Biochemist: Which surface does this minibinder cover? The target is a phosphodiesterase from Clostridia.

Target sequence: MGNINRIAVVADIHANMHAFKMFIDYLNARPDIGTVLNLGDFLQLGPNPNEVFDIVMNDKRFINILGNNEIELFEDIDDEENNDRYKHKTWTKDTIGNDRINKLAQIPRSKCVEVWGKKFMLIHTVVEQYVDLDELKNCEYVFMGHTHQQTFGSYWKERKVMNPGSIGYNPNGIINFAIIEFDGDIMNFIFKTMKYNPQLLKKDLVENEVPGTKGIVRYLVDGD

Starting binder: MKEIIPVNISDENGKRKIVVEIFKDGRIIIKKYDPNGKYKVLAEITEEEFKEKGPLLIIAVKE

Modelled complex:
Amino acid sequence: MGNINRIAVVADIHANMHAFKMFIDYLNARPDIGTVLNLGDFLQLGPNPNEVFDIVMNDKRFINILGNNEIELFEDIDDEENNDRYKHKTWTKDTIGNDRINKLAQIPRSKCVEVWGKKFMLIHTVVEQYVDLDELKNCEYVFMGHTHQQTFGSYWKERKVMNPGSIGYNPNGIINFAIIEFDGDIMNFIFKTMKYNPQLLKKDLVENEVPGTKGIVRYLVDGD
Amino acid sequence: MKEIIPVNISDENGKRKIVVEIFKDGRIIIKKYDPNGKYKVLAEITEEEFKEKGPLLIIAVKE
């Protein structure tokens, strides 16, 4: 039996521990998956930022980059007119505390990883100011999140782009991610879909008094 | 042109999958696997043809 190291690629966990626990249980049943590439937006929107933060930052399998929702927590960006959005960001900051926020500042906004002699650029969204262009020259693939859509085969600066979809922010209890493997000849991009119970997420949103719960429930639970 | 592949939501959690295989010679094969490990080839194309067709979009649907 060949011993193929596999990589999981995840994005947009969005503080949803109910979805994320299903992924973690899957990962723990797969000892052949030794690395998780986390493409950011693992905080905000969901009710479970501490639990998600602590796993993402302490599980040695994870290699992390920041998404736009993490950058907003430690940069001074004024929000103008979305009271629920400002209140939600403030709630997230208060919930995770300054020590966790300070740790976010140490996470890169993009990262080039090398596996199997192949280089992959990790970036939450295609923004040139967050990318080391010299490192990008050596990468054949770009892994991104942000749009919450499972996609393969768009191009950015001549690199093939893959998006694993969102772990934690899809309607109808859907969880999306990708597994990558390489056997020396064939590169496989394996797109996975799983389920969680979104009523459990709704319960946490309500109990934690998360600002913006009405809109979040409408999208994630009611399917609007 | 965007290619959309519906993927049925399964109680079997991740046993159904879409696989994009990329070969050294530039062939790309897209497969849809069922839970038993059998598969249907959805496309076999070159990288140039894939660029013309546009990116693959995978959408989970209920059956």
């Amino acid at each position: 039996m060949g011993n193929i190291n596999r990589i999981a690629v995840v994005a947009d966990i969005h503080a949803n521990m109910h979805a994320f626990k299903m992924f973690i249980d899957y990962l723990n049943a797969r000892p052949d998956i030794g690395t998780v590439l986390n493409l950011g937006d693992f905080l905000q929107l969901g009710p479970n930022p501490n639990e998600v933060f602590d796993i993402v930052m302490n599980d040695k399998r994870f290699i992390n980059i920041l998404g736009n929702n993490e950058i907003e927590l430690f940069e001074d960006i004024d929000d103008e007119e979305n009271n629920d959005r400002y209140k939600h960001k403030t709630w997230t900051k208060d919930t995770i505390g300054n020590d966790r926020i300070n740790k976010l500042a140490q996470i890169p906004r993009s990262k080039c990883v090398e596996v199997w002699g192949k280089k992959f650029m990790l970036i939450h969204t295609v923004v040139e100011q967050y990318v080391d262009l010299d490192e990008l020259k050596n990468c054949e693939y770009v892994f991104m999140g942000h749009t919450h859509q499972q996609t393969f085969g768009s191009y950015w600066k001549e690199r093939k782009v893959m998006n694993p979809g969102s772990i934690g922010y899809n309607p109808n209890g859907i969880i999306n991610f990708a597994i990558i493997e390489f056997d020396g000849d064939i590169m496989n991009f394996i797109f996975k879909t799983m389920k969680y119970n979104p009523q459990l997420l709704k319960k946490d949103l309500v109990e934690n008094e998360v600002p913006g719960t009405k809109g979040i429930v409408r999208y994630l639970v009611d399917g609007d | 042109m965007k290619e959309i592949i519906p993927v049925n939501i399964s109680d079997e959690n991740g046993k159904r999958k879409i696989v994009v295989e990329i070969f050294k010679d530039g062939r790309i094969i897209i497969k849809k696997y069922d839970p038993n490990g059998k598969y249907k080839v959805l496309a076999e194309i070159t990288e140039e043809e894939f660029k013309e067709k546009g990116p693959l979009l995978i959408i989970a649907v209920k059956e």

Structural biologist: It covers a patch made mostly of β-strands. The binder's third strand pairs with the target's backbone at M187, F189 and F191, while other binder side chains lie against the neighboring stretch from T151 to G153. Every structure and binding outcome here is predicted, and none is measured.

Biochemist: Take L56R, in the binder's sixth strand. Is it predicted to bind more strongly than the starting design, our incumbent?

Structural biologist: No, far more weakly. L56 only grazes the target's T151 and F152, yet with arginine there is no reliable pose. A long, charged side chain may be hard to accommodate here, though such light contacts leave the cause uncertain.

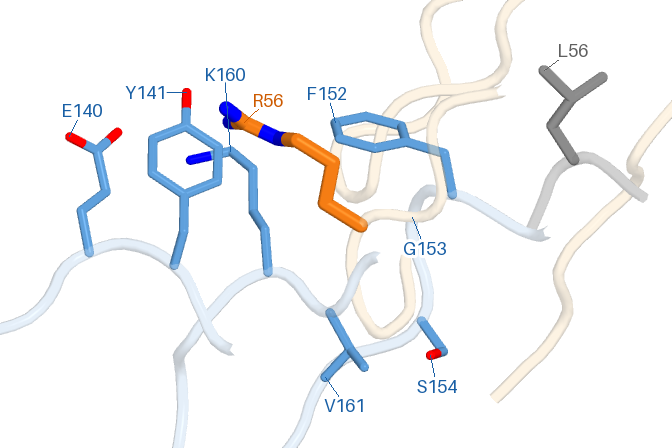
L56R laid onto the earlier pose near target Y141, F152 and K160, with the old side chain gray, the new one orange and target residues blue. Throughout, dashed lines are the polar contacts of just the one model drawn; only those that persist from model to model count as bonds in the text.

Biochemist: Which way does predicted binding move with I22P, in the third strand?

Structural biologist: Sharply downward. I22 rests against the target's F152, M187 and F189 and forms a backbone hydrogen bond with M187. The variant has no dependable pose. Proline lacks an amide hydrogen and fits strands poorly, so it probably disrupts both pairing and packing.

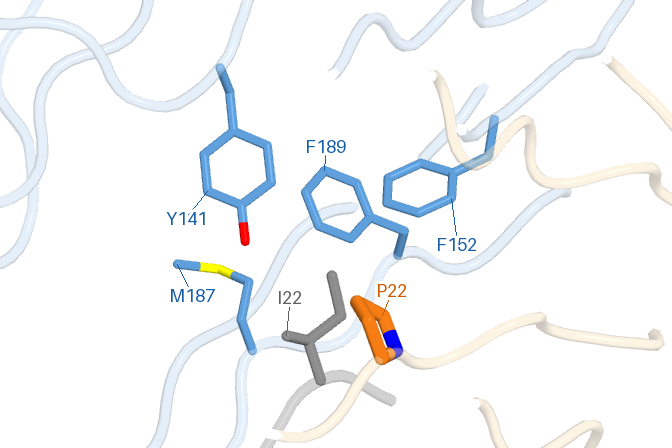
I22P laid onto the earlier pose, beside target Y141, F152, M187 and F189.

Biochemist: What is E21D, next door, expected to do to binding?

Structural biologist: It erodes it badly. E21 leans on the target's I186, whereas the aspartate variant cannot be placed with confidence. The charge is unchanged, so shorter reach or aspartate's low strand propensity may be responsible.

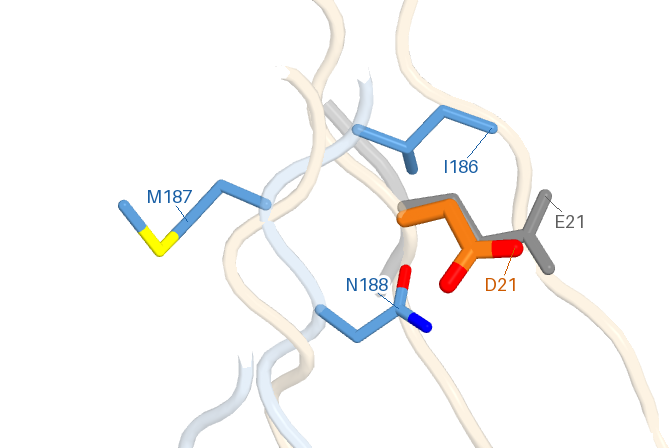
E21D laid onto the earlier pose, beside target I186, M187 and N188.

Biochemist: Is the predicted effect of E21Q with P55L positive, negative or null?

Structural biologist: Positive, and this design becomes the incumbent. Q21 keeps the I186 contact and adds a hydrogen bond to the target's N188. In the sixth strand, P55 merely brushed F152, G153 and S154. L55 nestles against F152 and hydrogen-bonds through its backbone to S154, which suits a residue with an amide hydrogen to offer. The binder's K51 also gains a salt bridge to E158, while its F50 loses F152. The substitutions arrive together, so neither can claim the credit alone.

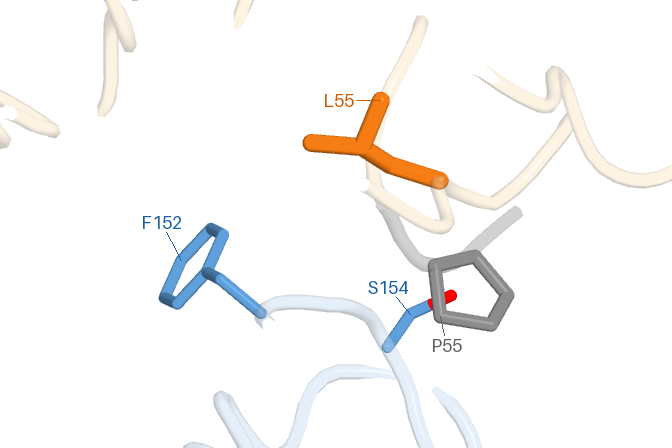
P55L beside target F152 and S154, with the old binder laid onto the new pose.

Biochemist: Is V19R with L55A predicted to outdo the incumbent?

Structural biologist: No, it is much weaker. R19, in the third strand, retains valine's contacts with the target's N188 and I190, adding a salt bridge to E181 and a hydrogen bond to N188. A55 still pairs with S154 but loses F152 and some hydrogen bonding. Those losses may outweigh the new polar contacts, although arginine could carry its own cost.

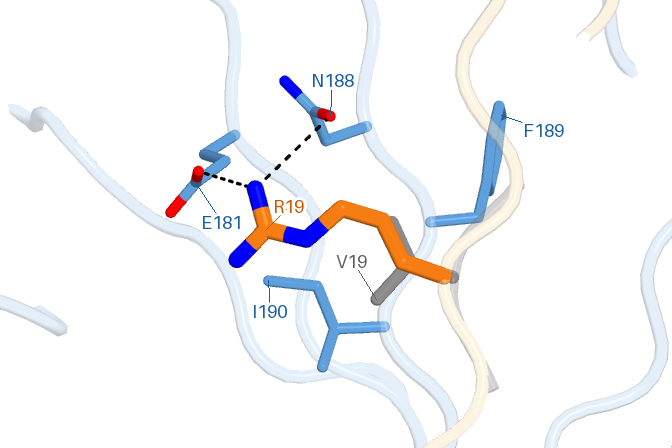
V19R beside target E181, N188, F189 and I190.

Biochemist: In which direction does F50I, in the binder's helix, shift modelled binding?

Structural biologist: Steeply downward. In the incumbent, F50 spreads across the target's G153, S154, E158 and K160. Isoleucine keeps only G153 and picks up Y155, and the binder's L55 loses F152. A new salt bridge from binder E47 to K160 does not rescue it. The broad, flat ring seems to fit this surface better.

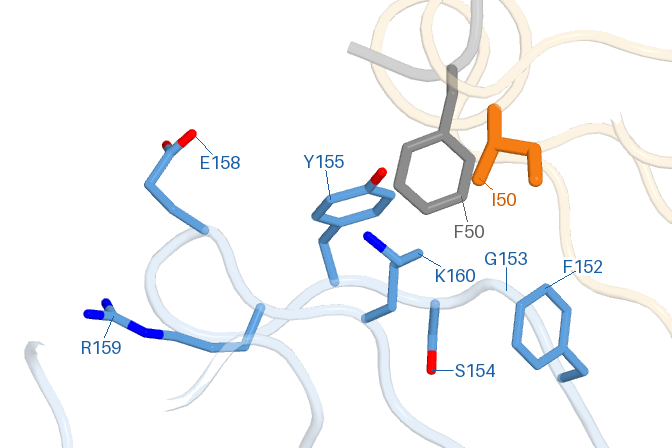
F50I among target residues including G153, S154, Y155, E158 and K160.

Biochemist: And how does F50L change predicted binding?

Structural biologist: It greatly reduces it. Leucine likewise reaches just G153 and Y155, and the binder's I28 comes away from F152. Leucine is comfortable in helices, so the shared problem is probably the missing ring. Being hydrophobic appears insufficient here.

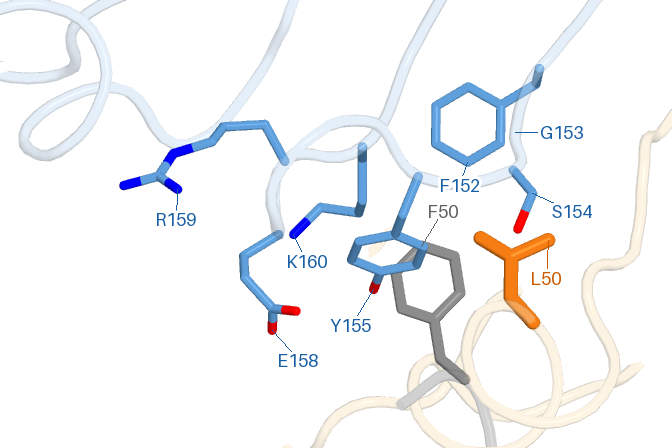
F50L among target residues including G153, S154, Y155, E158 and K160.

Biochemist: What is the sign of the computed effect of L56I on affinity?

Structural biologist: About null, so the incumbent stays. L56 now rests on the target's T151, while isoleucine only skims F152 and G153. Binder D11 gains a contact with K195. Set beside the arginine result, this suggests that the position accepts a similar hydrophobic residue without needing that particular T151 contact.

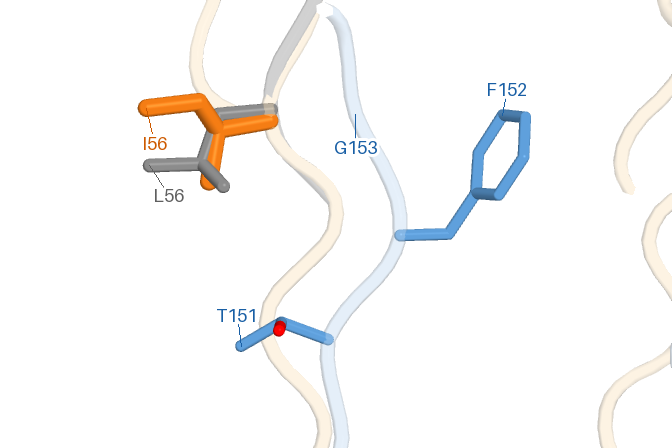
L56I beside target T151, F152 and G153.

Biochemist: Is G54S, in the loop before the sixth strand, a stronger binder in the predictions?

Structural biologist: No, weaker. Both residues make only glancing contact with the target's S154, so the contacts don't explain it. Glycine may permit a backbone turn that serine finds awkward.

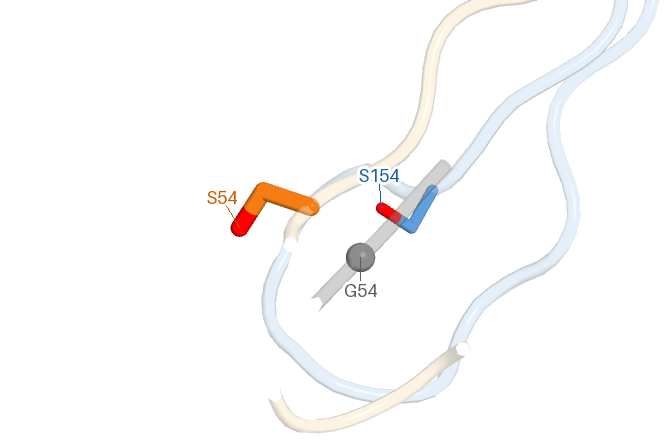
G54S beside target S154.

Biochemist: Which way does T46D, in the loop before the helix, move predicted binding?

Structural biologist: Upward, making it the new incumbent. Neither residue holds a lasting contact with the target. Elsewhere, binder S10 meets K195 and K17 meets I190, while I18 loses its packing against F191. Aspartate can cap the start of a helix and might steady the binder, but the contacts offer no direct explanation.

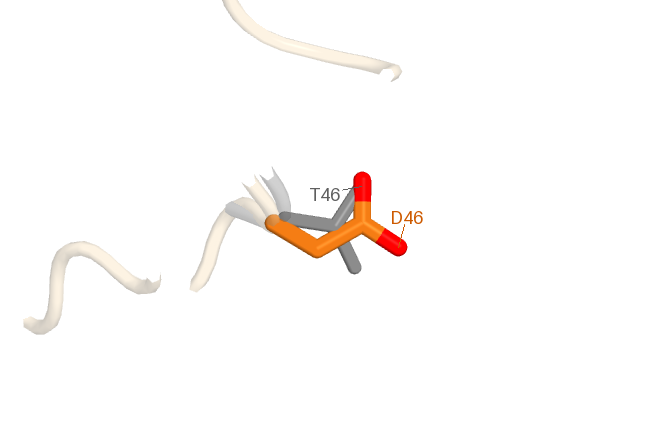
T46D, with no target residue near enough to be drawn.

Biochemist: What should V20L with L55P do to binding, according to the models?

Structural biologist: They weaken it severely. L20 preserves valine's F152 contact and backbone bond to the target's F189, and adds packing against F189. Restoring proline at 55 removes the S154 hydrogen bonds and leaves only a faint touch on F152. That is a plausible cause, but V20L is never tested alone.

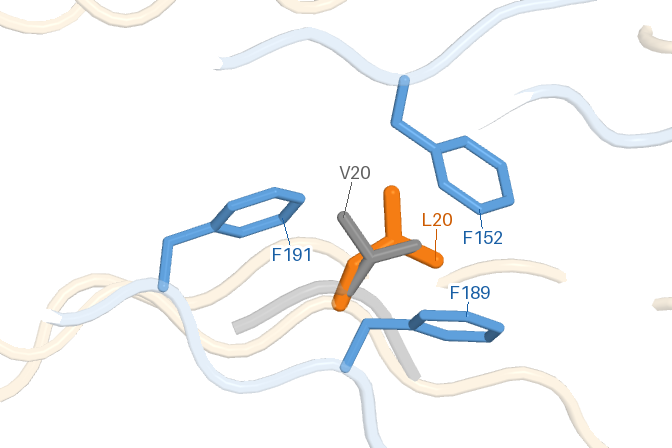
V20L beside target F152, F189 and F191.

Biochemist: Is N13E with I18L positive, negative or null for predicted affinity?

Structural biologist: Strongly negative. N13, in a binder loop, lightly touches the target's K192 and M194, and glutamate makes no persistent contact. In the third strand, L18 keeps the backbone bond to F191 and gains packing there, but the S10 and K17 contacts disappear. Either substitution could be responsible, and extra local packing clearly guarantees nothing.

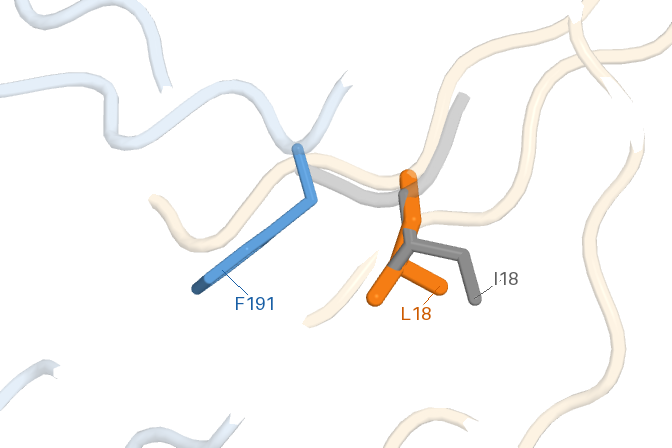
I18L beside target F191.

Biochemist: Does N13D with I22F bind more tightly than the incumbent in the predictions?

Structural biologist: No, less tightly. D13 also loses the light contacts with K192 and M194. F22 retains isoleucine's partners, F152, K160, M187 and F189, and reaches Y141 too. However, the backbone bonds from binder G14 to K192 and from K24 to D185 vanish. The ring may nudge the strand, or an acidic residue at 13 may unsettle the loop.

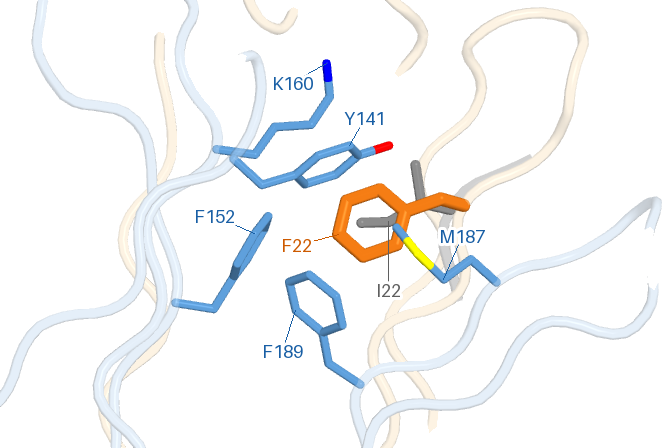
I22F among target Y141, F152, K160, M187 and F189.

Biochemist: Where does L57Y, in the sixth strand, take modelled binding?

Structural biologist: A long way down. L57 both pairs with the backbone of the target's F152 and packs against that residue. Tyrosine keeps only the backbone bond, and L55 loses F152 as well, although F50 gains it. The larger, more polar side chain probably disturbs the fit around that ring.

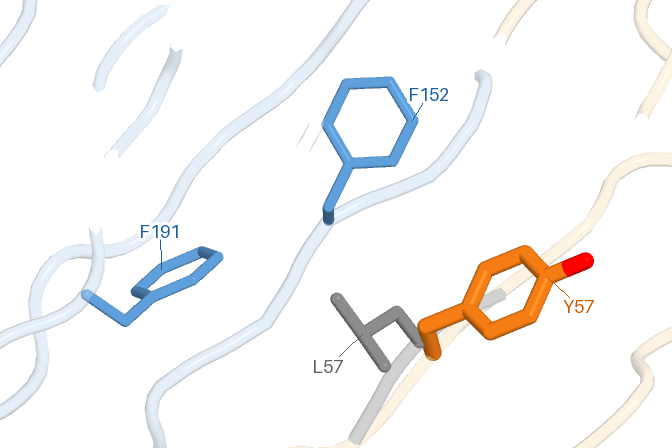
L57Y beside target F152 and F191.

Biochemist: How is I28A, in the fourth strand, expected to alter binding?

Structural biologist: It erodes it heavily. I28 reaches the target's F152, whereas alanine has no consistent target contact, and F50 also loses E158. Trimming the side chain likely leaves a gap in the hydrophobic cluster and may loosen the binder's own fold.

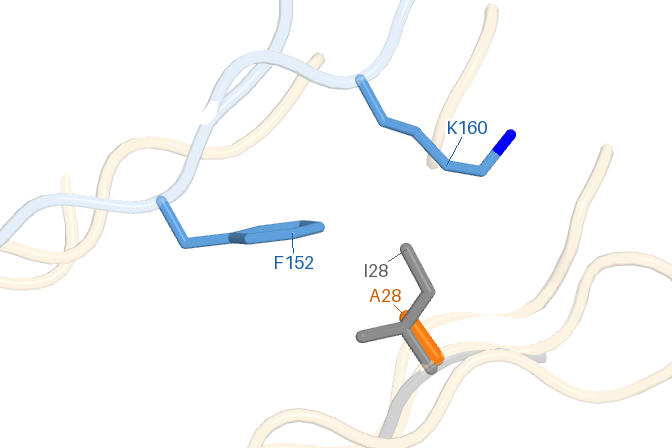
I28A beside target F152 and K160.

Biochemist: Is the predicted effect of L55Y positive, negative or null?

Structural biologist: Negative. Tyrosine retains leucine's hydrogen bonds to the target's S154 but gives up the packing against F152. Binder F50 gains that contact, while S10, G14 and K17 lose theirs. This suggests that leucine's side chain matters in addition to its backbone.

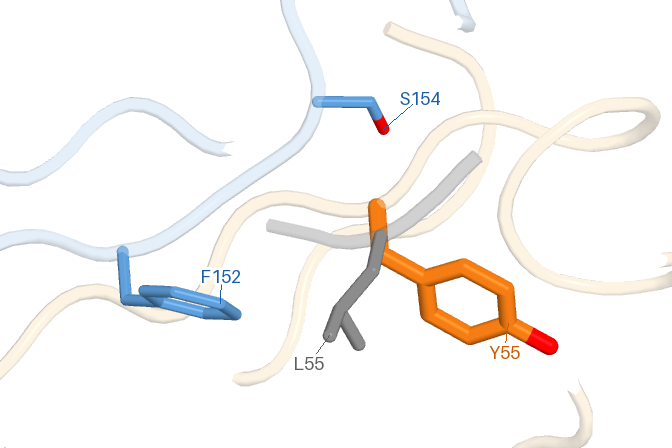
L55Y beside target F152 and S154.

Biochemist: Which design comes out best overall?

Structural biologist: The one carrying E21Q, P55L and T46D. It is predicted to bind far better than the starting design, with a confidently modelled interface.

Final binder: MKEIIPVNISDENGKRKIVVQIFKDGRIIIKKYDPNGKYKVLAEIDEEEFKEKGLLLIIAVKE

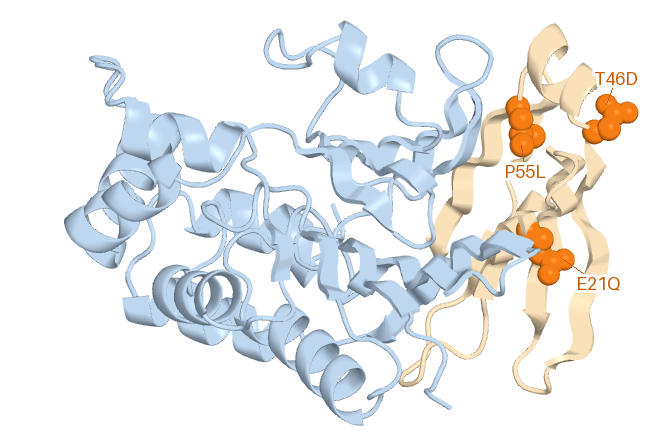
The whole final complex, with the target pale blue, the binder pale orange and side chains that differ from the start shown as orange spheres.

Biochemist: So what does this target want from a binder?

Structural biologist: The predictions favor backbone pairing along two target strands. Binder residues 18, 20, 22 and 24 pair with F191, F189, M187 and D185, while 55, 57 and 59 pair with S154, F152 and Q150. Between them, the target's F152 is surrounded by aliphatic side chains from V20, I22, I28, L55 and L57.

They also favor phenylalanine at binder position 50, glycine at 54, leucine or isoleucine at 56, and aspartate at 46, though that last residue sits off the interface. Glutamine at 21 offers a hydrogen bond to the target's N188, but its benefit is seen only together with L55.

They disfavor proline in the pairing strands, aspartate at 21, arginine at 56, alanine at 28, isoleucine or leucine at 50, and tyrosine at 55 or 57. Above all, they favor keeping the strand pairing and the cluster around F152 intact over adding a salt bridge or extra bulk.